# Editing a minibinder against a redoxin domain-containing protein

A phenylalanine, set between an isoleucine and a leucine in a loop, was the landmark of this site on a redoxin domain-containing protein from Aquificaceae. The starting 64-residue minibinder surrounded it with two helices and a loop.

Target sequence: MIKALLFFIFLILLSCKEETIYDLTFFDLSGRAVKIGSQGNKLLLYVWSGTCIGHTEDLKVLNSNYEKLTKDYLVVSVAVFMTSEGIKEFLQKVKIEPRFPILADPKGNLTEIEKLIFLPATLVFTPEGKLLNNYPRFPLQRLMSGLHHHY

Starting binder: MKSEEELFQRFVERVSEFYGVDEKKVSKAANRLKEKGKFRMLNVGLIILDDEQWDLLEEFIEEQ

The predicted pose of the binder on its target:
């Protein structure tokens, strides 16, 4: 009886997994539900919202450095509190043709799970989905230093 | 649910840590933005600054 109870408690603890960034559902620019797929690299996630004036400088810097960043990062951006249609409209308005995936999070689910304090933010995750860094804006120099593996 | 005061203090701490500057400088600069109506705090416990507002925050820090 005691062994069965301990086994049951152990099974409950095993089924209580922590949600990661890879468990979240987003929408691509076509409005299709998608999840970010882990690919064995660190995830570089740029989080923004165009519901205010915007974050065009960071998006342009990311766009210009995309190929270099993808050498060591899976690079994705998420627009919180925006629909897929709203993102496309914003990109047309600011004349940005993104070279990186931009996903919609209309309900802002990302902001609740990752305990974000401010936007825009650049989040860096391990390949397993553990948060390593939460930077304000898009600090290219810091992100590029991470690529060189220190010293 | 975070109070506005708690969210503001956490913002000051994280910005101070990131830029390597004194929390008093960040707090003063952020309050200056707030007085100008350029510091938006959402009910969901999130602070959103656009490019101009971030640049102003940094400028106000530098002025000290």
């Amino acid at each position: 009886m005691i062994k069965a109870l301990l086994f049951f408690i152990f099974l409950i603890l095993l089924s209580c997994k922590e949600e990661t960034i890879y468990d979240l559902t987003f929408f691509d620019l076509s409005g299709r539900a998608v999840k970010i797929g882990s690919q064995g690299n660190k995830l570089l996630l740029y989080v923004w919202s165009g519901t205010c004036i915007g974050h065009t400088e960071d998006l342009k810097v990311l766009n210009s450095n995309y190929e270099k960043l993808t050498k060591d990062y899976l690079v994705v951006s998420v627009a919180v509190f925006m629909t897929s249609e709203g993102i496309k409209e914003f990109l047309q308005k600011v004349k940005i043709e993104p070279r990186f995936p931009i996903l919609a999070d209309p309900k802002g689910n990302l902001t609740e799970i990752e305990k974000l304090i401010f936007l825009p933010a650049t989040l860096v995750f391990t390949p397993e989905g553990k948060l390593l860094n939460n930077y304000p804006r898009f600090p290219l120099q810091r992100l590029m230093s991470g690529l060189h593996h220190h010293y | 649910m975070k109070s506005e005061e708690e969210l503001f203090q956490r913002f000051v701490e994280r910005v101070s840590e990131f830029y390597g500057v004194d929390e008093k400088k960040v707090s003063k600069a952020a309050n200056r933005l707030k007085e100008k109506g350029k510091f938006r705090m959402l009910n969901v416990g999130l602070i959103i600054l656009d490019d101009e507002q971030w640049d102003l925050l940094e400028e106000f820090i530098e002025e000290q």

Every structure and binding effect described here was computed, not measured. Each design was made by editing the running best.

## Design 1: I48D

I48D was predicted to be beneficial. In the binder's loop, I48 had rested against target C52 and L119. The aspartate kept L119, left C52 and hydrogen-bonded to target H55, which suggests that a small polar group suited this spot. Nearby, binder V44 gained target F81, while binder L46 and I47 lost target F118. This became the running best.

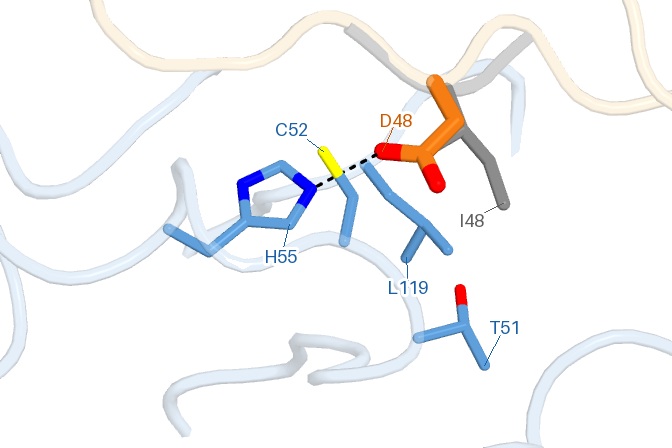
I48D, with the old side chain in gray, the new one in orange, and target T51, C52, H55 and L119 in blue. Throughout, dashed lines are the polar contacts of just the one model drawn; the text follows the consensus of the predictions, so the two can differ.

## Design 2: I47Y and E58Q

With I47Y and E58Q, predicted affinity was lower, and neither was kept. The loop tyrosine preserved the backbone hydrogen bonds to target I117 and L119 and added contact with F118. In binder helix 3, however, the uncharged Q58 gave up a salt bridge to target R137. That loss is a plausible cause, though the edits were not separated.

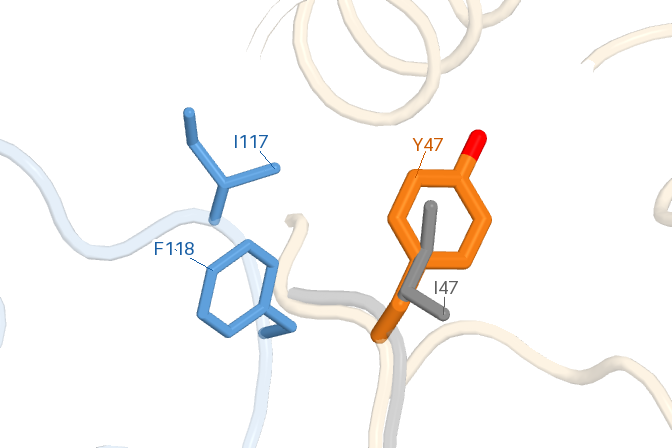
I47Y beside target I117 and F118.

## Design 3: R14I and L49E

R14I with L49E was predicted to be strongly deleterious. R14, in binder helix 1, had lain against target I117 and F118, and binder L49 had shared a backbone hydrogen bond with target L119. The edited binder could not be placed reliably, so there were no new contacts to explain the drop.

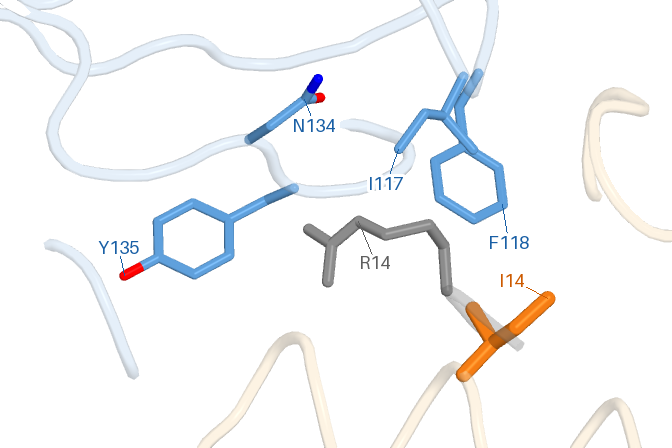
R14I near target I117, F118, N134 and Y135.

## Design 4: F18G and E58R

Predicted binding was much weaker after F18G and E58R. The ring of F18, in binder helix 1, had covered target Y135, P136, P139 and R142, whereas glycine retained only the backbone hydrogen bond to R142. E58R replaced an acidic partner of target R137 with a like charge that made no lasting contact. Both losses probably mattered, and new contacts from binder V15 and Y19 did not compensate.

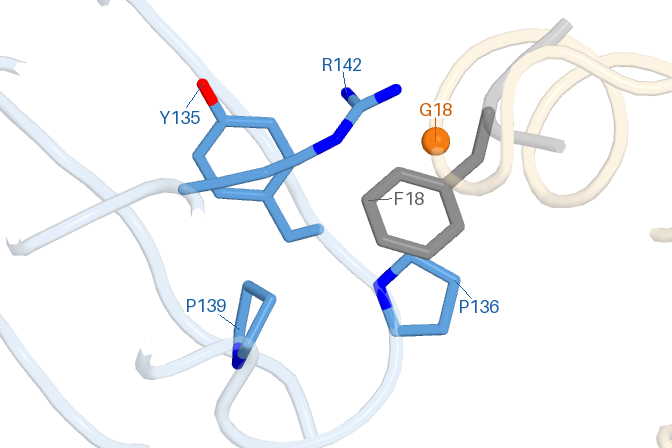
F18G with target Y135, P136, P139 and R142.

## Design 5: R40K and L46K

The loop edits R40K and L46K gave far lower predicted affinity. Binder position 40 merely went from grazing target C52 to grazing T51. Binder K46 gained a salt bridge to target E112 and hydrogen bonds to the T111 and L116 backbones, but lost leucine's packing against L116, I117 and L119. Polar bonds may have been poor payment for that hydrophobic contact, since partly burying a charge is costly.

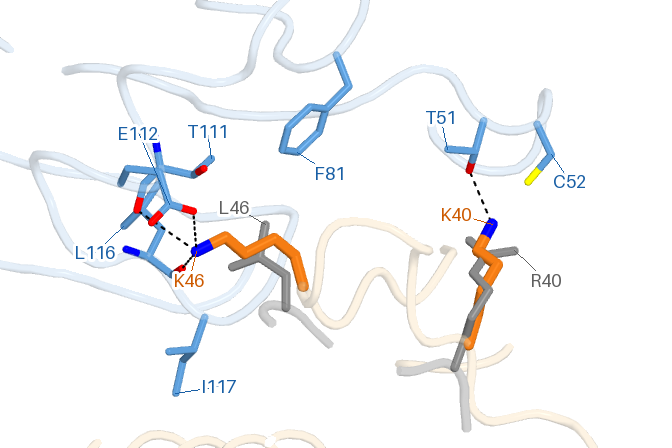
L46K and R40K among target T51, C52, F81, T111, E112, L116 and I117.

## Design 6: Y19V and L49W

Together, Y19V and L49W were predicted to be highly deleterious. Binder Y19, in helix 1, had no consistent target contact, and binder L49 had engaged target L119 through its backbone. No trustworthy complex emerged. Either original side chain might have supported the binder's own shape, but the contacts did not settle this.

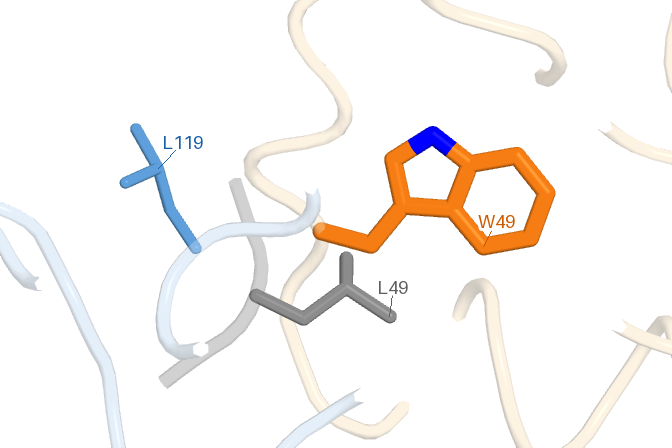
L49W next to target L119.

## Design 7: D51E

D51E was predicted to be neutral and was not carried forward. In binder helix 3, both acids hydrogen-bonded to the backbone of target T56 and E57. Glutamate avoided the close approach to E57's negative charge and lay along target H55, T56 and E57. However, the backbone bond to target G54 disappeared, as did the bond from binder D48 to H55. The gains and losses may have cancelled.

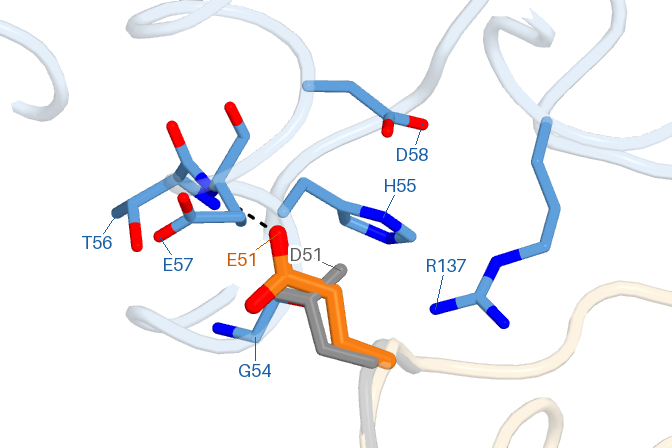
D51E with target G54, H55, T56, E57, D58 and R137.

## Design 8: R14H and L46I

R14H and L46I made predicted binding stronger. Binder H14 stayed on target F118 but exchanged I117 for N134, hydrogen-bonding to its backbone. Binder I46 traded target L116 for F118 while holding F81, T111, I117 and L119, and binder I47 regained F118 too. A closer fit around that ring may explain the gain, though neither edit was tested alone. Both entered the running best.

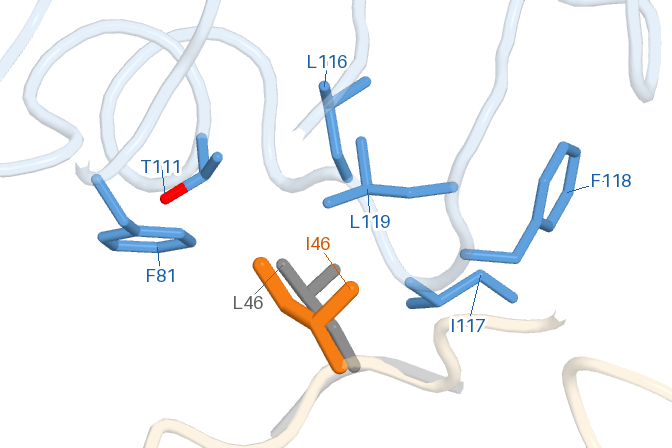
L46I against target F81, T111 and L116 through L119.

## Design 9: R10E

Predicted affinity was essentially unchanged by R10E, so the running best kept R10. This helix 1 arginine had leaned on target I117, which glutamate only brushed. Tolerance of a charge reversal suggests that the position contributed little.

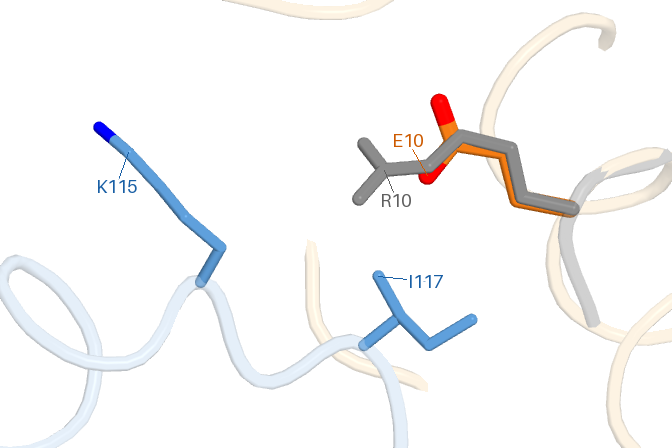
R10E near target K115 and I117.

## Design 10: I47M

On its own, I47M was predicted to be severely deleterious. Binder I47 had touched target F118 while its backbone paired with I117 and L119. With methionine, the binder's placement became uncertain. Isoleucine branches at its beta carbon and favors an extended backbone, so it may have held the loop in shape for that pairing.

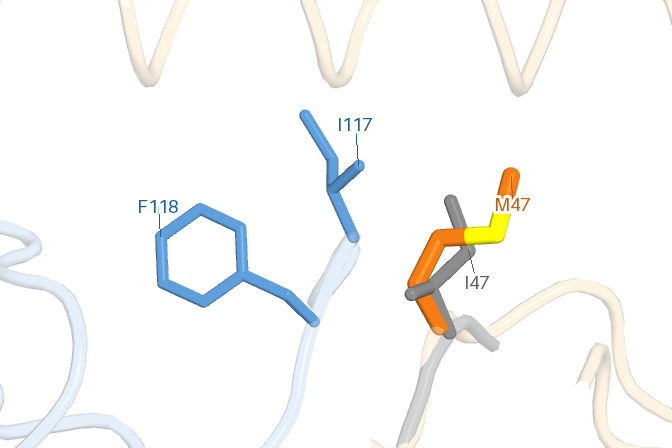
I47M beside target I117 and F118.

## Design 11: D51Q and W54Y

The helix 3 edits D51Q and W54Y left predicted binding far weaker. Binder Q51 still touched target E57 but lost the hydrogen bonds to G54, T56 and E57. Binder Y54 kept target P136 and R137, but lacked tryptophan's contact with P120 and its hydrogen bond to the L119 backbone. Both edits removed bonds to the target's main chain, and either could have been responsible.

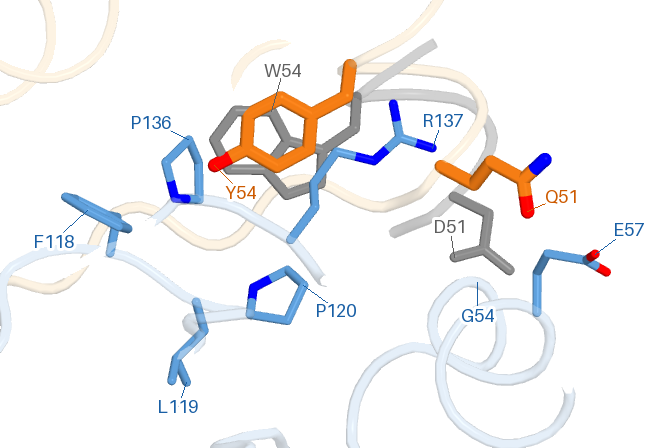
W54Y and D51Q with target G54, E57, F118, L119, P120, P136 and R137.

## Design 12: L7W and H14F

L7W plus H14F, both in helix 1, lowered predicted affinity. Binder W7 met target I117 as leucine had. Binder F14 kept target F118 and N134 and added P136, but its ring could not hydrogen-bond to the N134 backbone. Binder F18 also lost target P139. These losses may have outweighed the added hydrophobic surface.

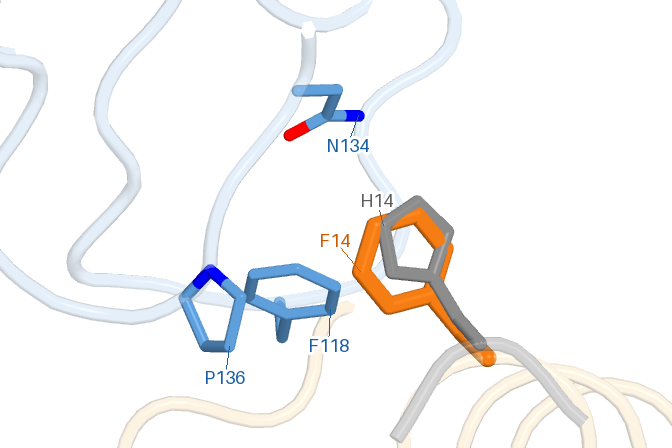
H14F facing target F118, N134 and P136.

## Design 13: I47L and E58G

The prediction for I47L with E58G was strongly deleterious. No dependable arrangement of the complex remained to inspect. Glycine removed the acid that had paired with target R137. Leucine, like tyrosine and methionine before it, lacks the beta branch that may have steadied the binder's loop against target I117 and L119.

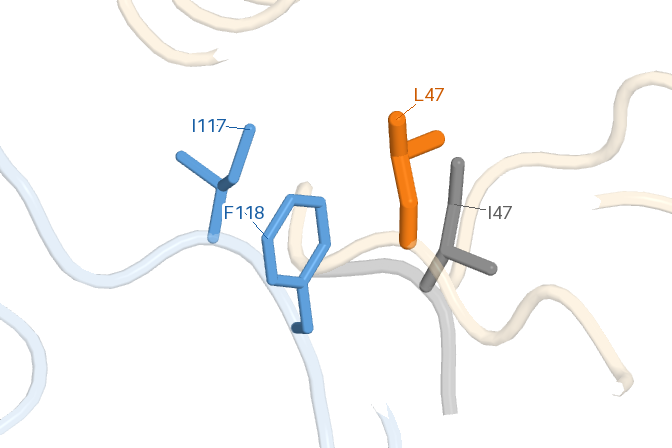
I47L alongside target I117 and F118.

## Design 14: H14K and D48W

Predicted affinity fell steeply with H14K and D48W. Binder K14 reached only target I117, abandoning F118 and N134. Binder W48 contacted target S49, T51 and L119 but made no hydrogen bond to H55. Elsewhere, binder L7 and I46 lost target I117, and binder R40 lost a hydrogen bond to target T51. Binder D51 gained a salt bridge to target R137 but also approached the like-charged D58. The pair seems to have disturbed the wider fit.

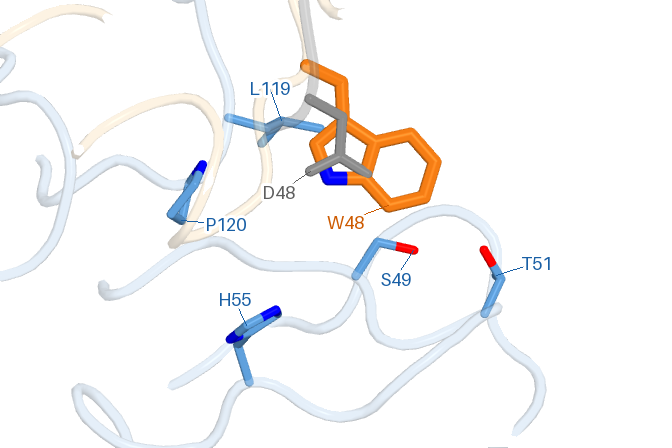
D48W among target S49, T51, H55, L119 and P120.

## Design 15: K2L and V15Q

Predicted affinity was higher with K2L and V15Q, and both joined the running best. Neither binder position had made a persistent target contact before. Now L2, near the N terminus, skimmed target I117, and Q15, in helix 1, reached target P136. Both may have extended the rim of the interface, but their shares of the gain were unresolved.

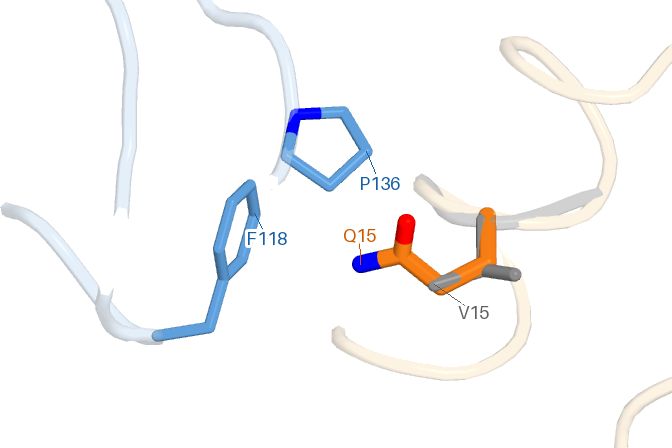
V15Q near target F118 and P136.

## Design 16: L2F and F11Y

L2F and F11Y weakened predicted binding. Binder F2 sat more fully on target I117, and Y11, in binder helix 1, met target F118 as phenylalanine had. These contacts did not explain the result, although burying tyrosine's hydroxyl could have carried a cost.

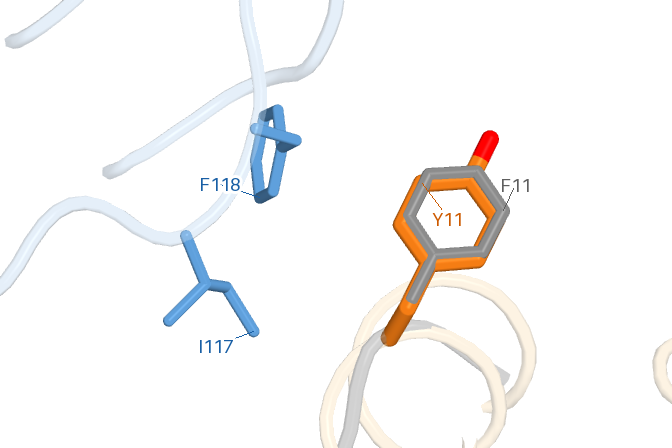
F11Y beside target I117 and F118.

## Design 17: R10H and D51G

R10H combined with D51G was predicted to be deleterious. Binder position 10 only grazed target I117 before and after. Binder G51 kept the backbone bond to target G54 and added one to R137, but lost the bonds to T56 and E57. Binder D48 gained a hydrogen bond to target T51, while binder Q15 lost target P136. The missing acid is the likelier cause, since the neutral D51E had preserved the T56 and E57 bonds.

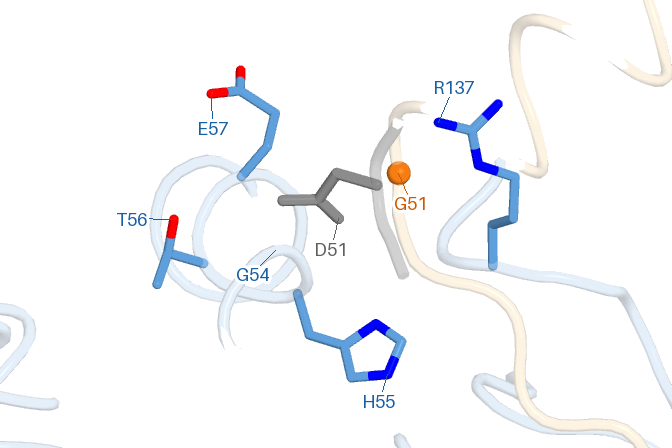
D51G with target G54, H55, T56, E57 and R137.

## What the predictions favored

Design 15 was the overall best. It carried K2L, R14H, V15Q, L46I and I48D, and its predicted binding was much stronger than the starting binder's, with a confidently modelled interface.

Final binder: MLSEEELFQRFVEHQSEFYGVDEKKVSKAANRLKEKGKFRMLNVGIIDLDDEQWDLLEEFIEEQ

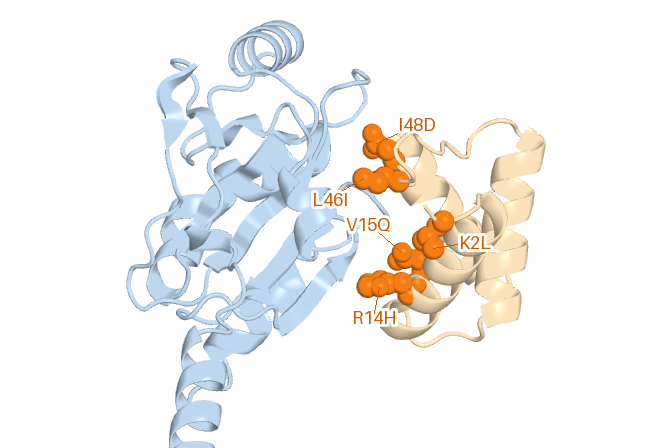
The final complex, with the target in pale blue, the binder in pale orange and the side chains that differ from the start as orange spheres.

The predictions favored a binder loop that paired its backbone, at positions 47 and 49, with the target's I117 to L119 segment. Binder F11, H14, I46, I47 and W54 enclosed target F118, while binder F18 covered the patch around target P136 and P139. Isoleucine at binder position 47 had the most direct support, since one conservative edit there sharply weakened predicted binding.

Around that core, the favored polar side chains had specific target partners: histidine at binder position 14 for the N134 backbone, aspartate at 48 for H55, an acid at 51 for the T56 and E57 backbone, and acids at 55 (never edited) and 58 for R137. Binder L2 and Q15 helped as a pair at the rim, and position 10 tolerated a charge reversal.

Mostly on the evidence of paired edits, the predictions argued against lysine at binder position 46, a bulky ring at 48, replacing H14 or L49, shrinking F18 or W54, and removing the acids at 51 or 58.